# Reading a minibinder's interface with a serine/threonine kinase

The starting design is a 69-residue minibinder that lays its first strand alongside a strand of its target, a eukaryotic non-specific serine/threonine protein kinase. Nothing here is measured at the bench: the structures and the effects on binding all come from a predictive model.

Target sequence: MDCVLMSAGSDARIYRCTFIKKEAVKKVIYRKYYRHKKIDTKIRKLRVSNEIKFTKKLASLNIDVPYIYFVDAKEKSLYFEYVKGCTINFILKNLKEYEPKIPICVGMVLAKIHNGNIIHGDYTTSNLILRNSFIQQNNLLDLKNNNSPYNFSDLENVKLCVIDFGLSFLSSSIEVRKKYAQKYT

Starting design: MKPLPIAFLSPDDNEVQAFYYKNGKLKKVTLKGKDKEELMKKFEKQVEKAAKENGEDVDKKEFYKDFYD

The binder's A7 and L9 form backbone hydrogen bonds with the target's Y69, V71 and A73. On one side of this pairing, M40 and F43 from the binder's first helix cover the target's F19 and F70. On the other, Y64 from its second helix leans against the target's T55, K56 and A59. Each round makes a change to the current lead, which begins as this design.

## The first strand and its flanking loops

Round 1. Does A7Y increase binding to the target, decrease it or leave it unchanged?

Prediction: Binding decreases sharply. The binder's A7 bonds through its backbone to the target's Y69 and V71, with its methyl group against F70. With tyrosine here, the model cannot place the binder reliably. The likely reason is that a large ring has no room where the strands meet.

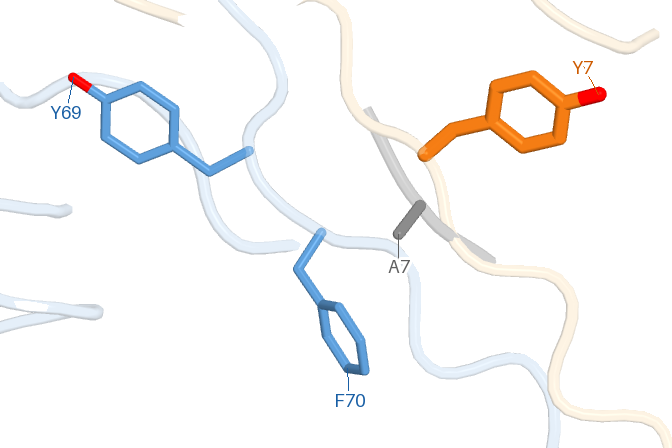
A7Y beside the target's Y69 and F70, with the old side chain in gray, the new one in orange and the target's residues in blue. Throughout, dashed lines are the polar contacts of just the one model drawn; the text follows the consensus of the predictions, so the two can differ.

Round 2. If the I6V variant were made, would it lose grip on the target?

Prediction: No, its grip stays about the same. Valine touches the target's I68 just as isoleucine does, and the binder's F8 picks up a contact with the target's I52. Both side chains are branched, hydrophobic and at home in a strand, so the extra carbon seems dispensable. The current lead keeps I6.

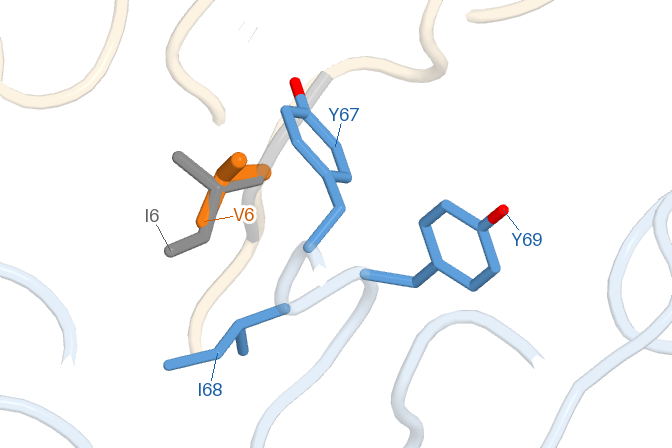
I6V with the target's Y67, I68 and Y69.

Round 3. Would S10Y be preferred over the current lead for engaging the target?

Prediction: No, the current lead binds far better. The binder's S10 only grazes the target's A73 and K74, and tyrosine finds no lasting partner. The binder's F67 gains a contact with the target's I52, but L4 loses the target's F19 and I20, and L9 loses its backbone hydrogen bond to the target's A73. That last loss suggests the bulky ring unsettles the end of the strand pairing.

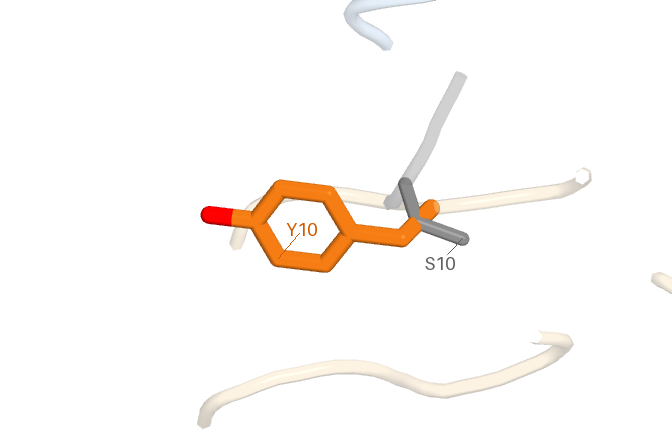
S10Y, with no target residue near enough to be drawn.

Round 4. Is P3S worth making in the binder?

Prediction: Not for binding, where little difference is expected. Serine sits more closely against the target's Y67 than proline does, while the binder's L4 slips off the target's F19. This loop position appears not to need proline's rigidity, but the change is not adopted.

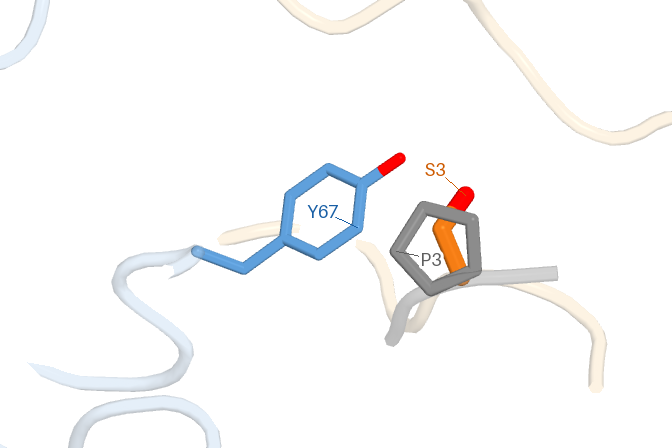
P3S next to the target's Y67.

Round 5. If F8L went into the binder, would the complex be more or less stable?

Prediction: Less stable. Leucine preserves the phenylalanine's contact with the target's V71, although the binder's L4 loses the target's I20. These contacts do little to explain the drop. A broad aromatic ring may simply cover this hydrophobic spot better, and the current lead retains F8.

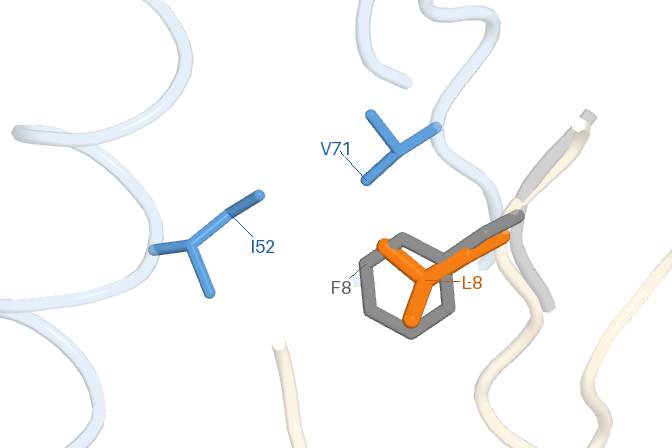
F8L with the target's I52 and V71.

Round 6. Does P11S raise, lower or preserve binding?

Prediction: It roughly preserves it. Proline rests on the target's A73, whereas serine merely brushes A73 and K74. The binder's K36 also gives up its salt bridge to the target's E75. Neither interaction seems essential, and the current lead is left as it is.

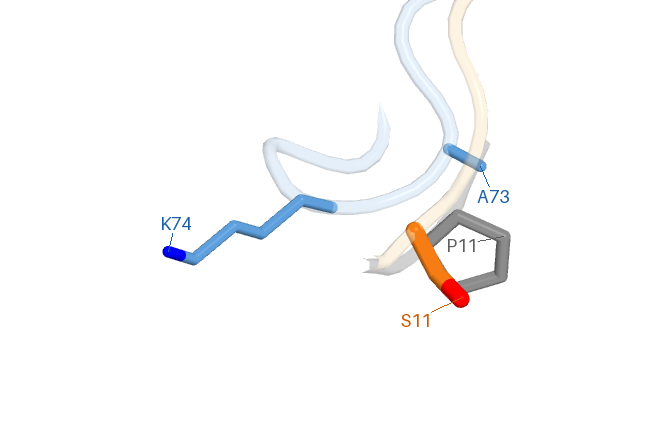
P11S near the target's A73 and K74.

Round 7. Is binding increased, decreased or unchanged by L9D?

Prediction: It is greatly decreased. The binder's L9 lies against the target's F70 and D72 while its backbone bonds to V71 and A73. With aspartate, no dependable bound arrangement emerges. The change probably costs twice, removing hydrophobic cover from F70 and bringing a negative charge close to D72.

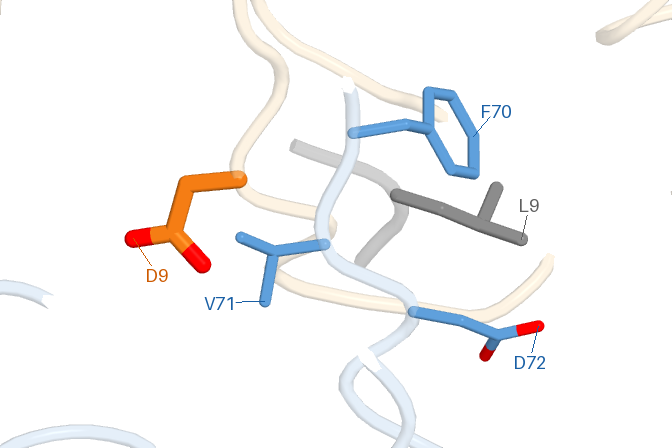
L9D, overlaid on the earlier design's pose, with the target's F70, V71 and D72.

## The binder's helices

Round 8. Would K60R loosen the binder's hold?

Prediction: No, the hold is much the same. Like lysine, arginine forms salt bridges with the target's D64 and E81, donates a hydrogen bond to the backbone of V65, and lies along V65 and Y67, near the similarly charged R131. The binder's M1 newly touches the target's K22. Either long, positive side chain seems to suit this acidic site, and lysine stays.

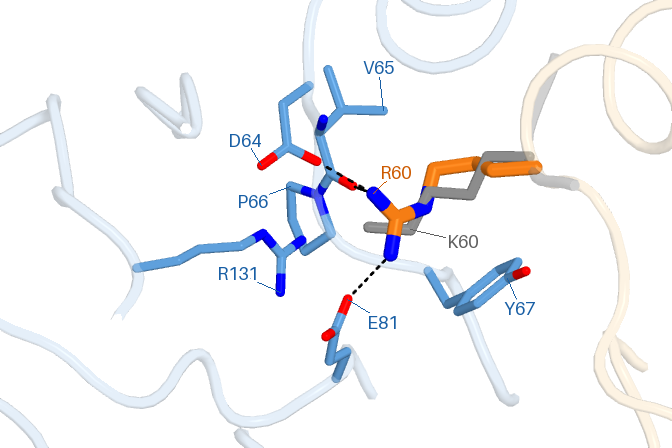
K60R among the target's D64, V65, P66, Y67, E81 and R131.

Round 9. Which engages the target better, E44W or the current lead?

Prediction: The current lead, by a wide margin. The binder's E44 lies against the target's I20, presumably through the nonpolar stem of its side chain. Tryptophan leaves the model unsure where the binder sits. Although I20 is hydrophobic, the rigid double ring may be too bulky to fit beside it.

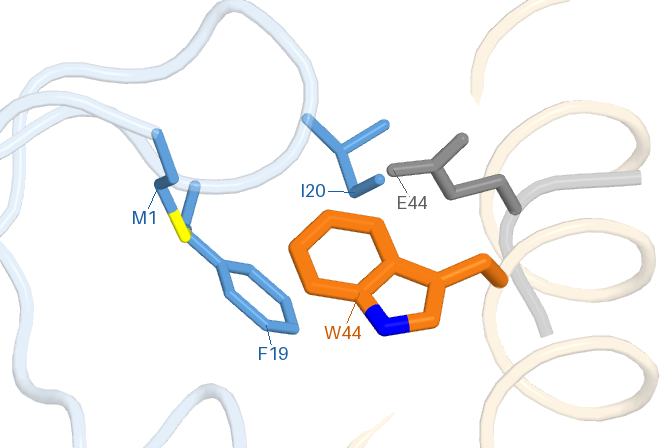
E44W with the target's M1, F19 and I20.

Round 10. What about F67N in the binder: is it worth it?

Prediction: Not for binding, which is expected to stay level. The binder's F67 leans on the target's K56 and hydrogen bonds to it through the backbone. Asparagine keeps no consistent contact, and the binder's L4 loses the target's I20. The end of the second helix therefore seems to contribute little. The starting design remains the current lead.

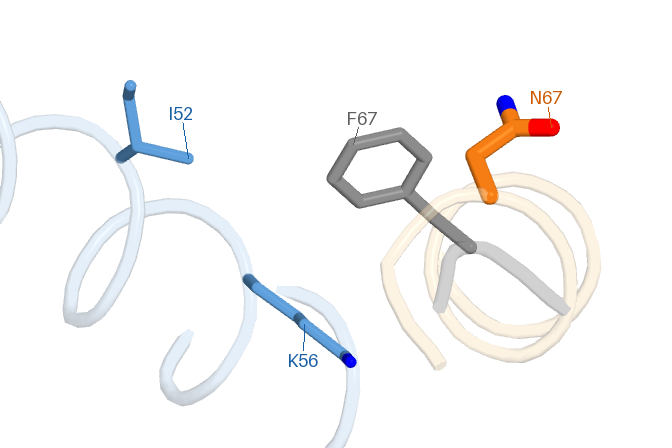
F67N near the target's I52 and K56.

## Around the target's central strand

Round 11. With A7G in the binder, is the complex more or less stable?

Prediction: More stable. Glycine keeps the backbone hydrogen bonds to the target's Y69 and V71 but has no methyl group to touch F70. The binder's V16, on its second strand, now reaches F70, and its M1 meets the target's Y67, while its L4 leaves the target's F19 and I20. Removing the methyl plausibly lets the binder settle closer around F70, which fits the apparent crowding by tyrosine in round 1. A7G is carried forward in the current lead.

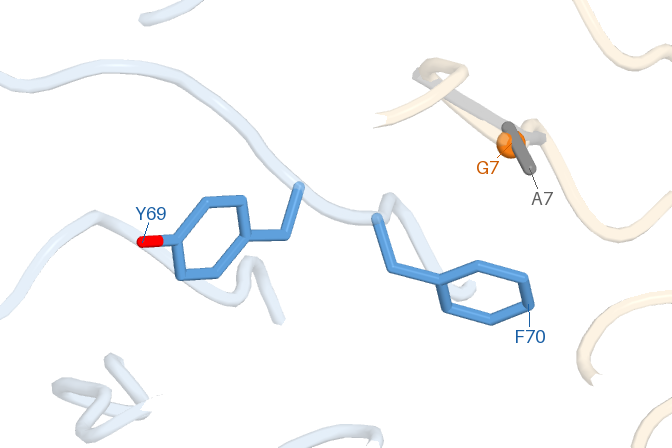
A7G beside the target's Y69 and F70.

Round 12. Is binding raised, lowered or preserved by P11N?

Prediction: It is more or less preserved. Asparagine trades proline's contact with the target's A73 for a hydrogen bond to the target's K76. Such a bond at the exposed rim probably gains little, since water can satisfy both partners. The current lead keeps proline.

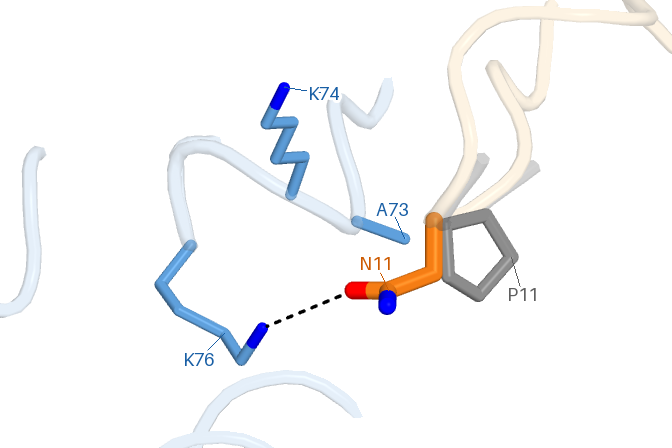
P11N with the target's A73, K74 and K76.

Round 13. How should the effect of L4T on binding be classed: increased, decreased or unchanged?

Prediction: Increased. In the current lead, the binder's L4 touches the target's K22 and Y69, and its backbone hydrogen bonds to Y67. Threonine keeps all of this and also nestles against Y67. A shorter, partly polar side chain may fit better among the lysine and tyrosines. The current lead becomes L4T+A7G.

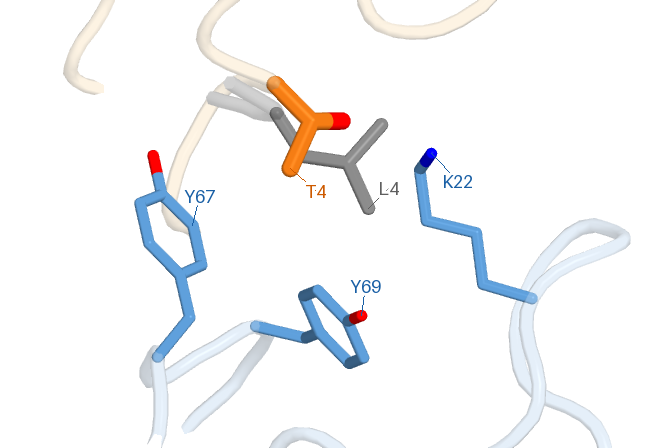
L4T among the target's K22, Y67 and Y69.

Round 14. With T4 now in place, would P11N cost the binder any grip?

Prediction: No, the grip is about the same. Proline's contact with the target's A73 gives way to fleeting touches on A73, K74 and K76, without the hydrogen bond seen in round 12. The similar outcome with and without that bond suggests it matters little. Proline stays.

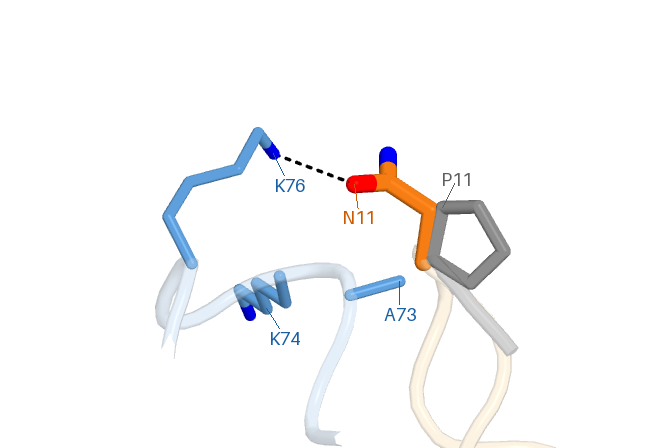
P11N in the L4T+A7G design, with the target's A73, K74 and K76.

Round 15. Would F43Y be chosen over the current lead for engaging the target?

Prediction: No, neither binds noticeably better. Tyrosine covers the target's F19, I20 and F70 just as phenylalanine does. The ring appears to do the work, and the added hydroxyl finds no hydrogen-bonding partner on the target. The change is not kept.

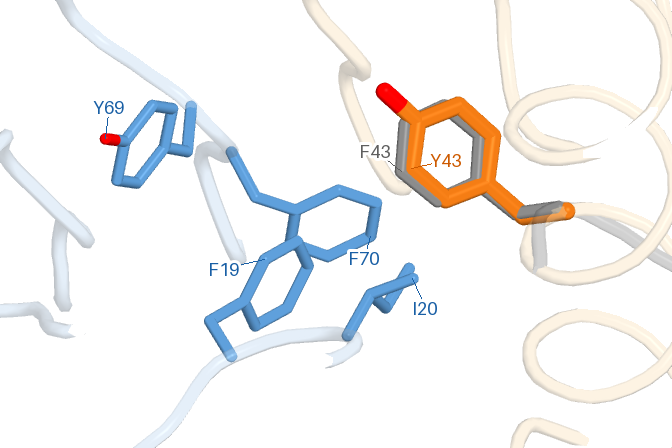
F43Y against the target's F19, I20, Y69 and F70.

Round 16. Is G7L worth putting into the binder?

Prediction: Probably not, as binding is expected to fall steeply. The binder's G7 meets the target's Y69 and V71 through backbone bonds alone, and with leucine there the model finds no convincing complex. Glycine does best, alanine comes next, and leucine and tyrosine both fare badly, which points to a lack of space beside the target's F70.

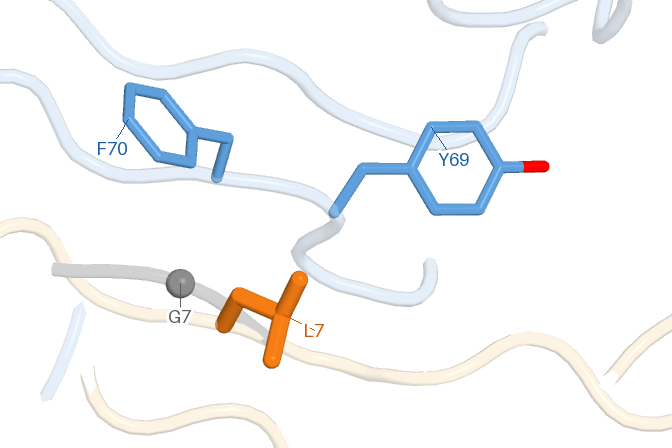
G7L beside the target's Y69 and F70.

## The whole interface

The best design overall is L4T+A7G. It is predicted to bind far better than the starting design, and its interface is modelled with confidence.

Final design: MKPTPIGFLSPDDNEVQAFYYKNGKLKKVTLKGKDKEELMKKFEKQVEKAAKENGEDVDKKEFYKDFYD

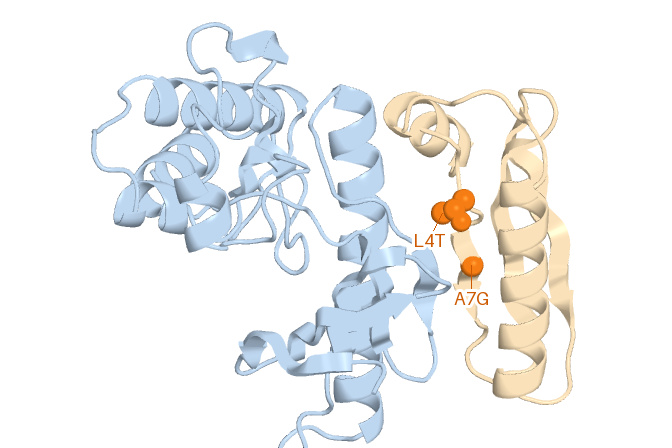
The whole final complex, with the target in pale blue, the binder in pale orange and the side chains that differ from the start as orange spheres.

The predictions favor a binder whose first strand pairs closely with the target's Y69, V71 and A73. Along that stretch of the binder, they prefer threonine to leucine at 4, a branched hydrophobic residue at 6, glycine at 7, phenylalanine over leucine at 8, and leucine at 9 against the target's F70.

From the helices, the favored designs offer an aromatic ring at 43 for the target's F19, I20 and F70, and lysine or arginine at 60 for its D64 and E81. The binder's M40 and Y64 also sit in the final interface, though neither is varied. Binder positions 3, 11 and 67 tolerate the small polar replacements tried, with no predicted gain.

What the predictions disfavor most is bulk at binder position 7, a negative charge at 9, and a large ring at 10 or 44. Against this target, they reward a close fit along the strand more than added side-chain size.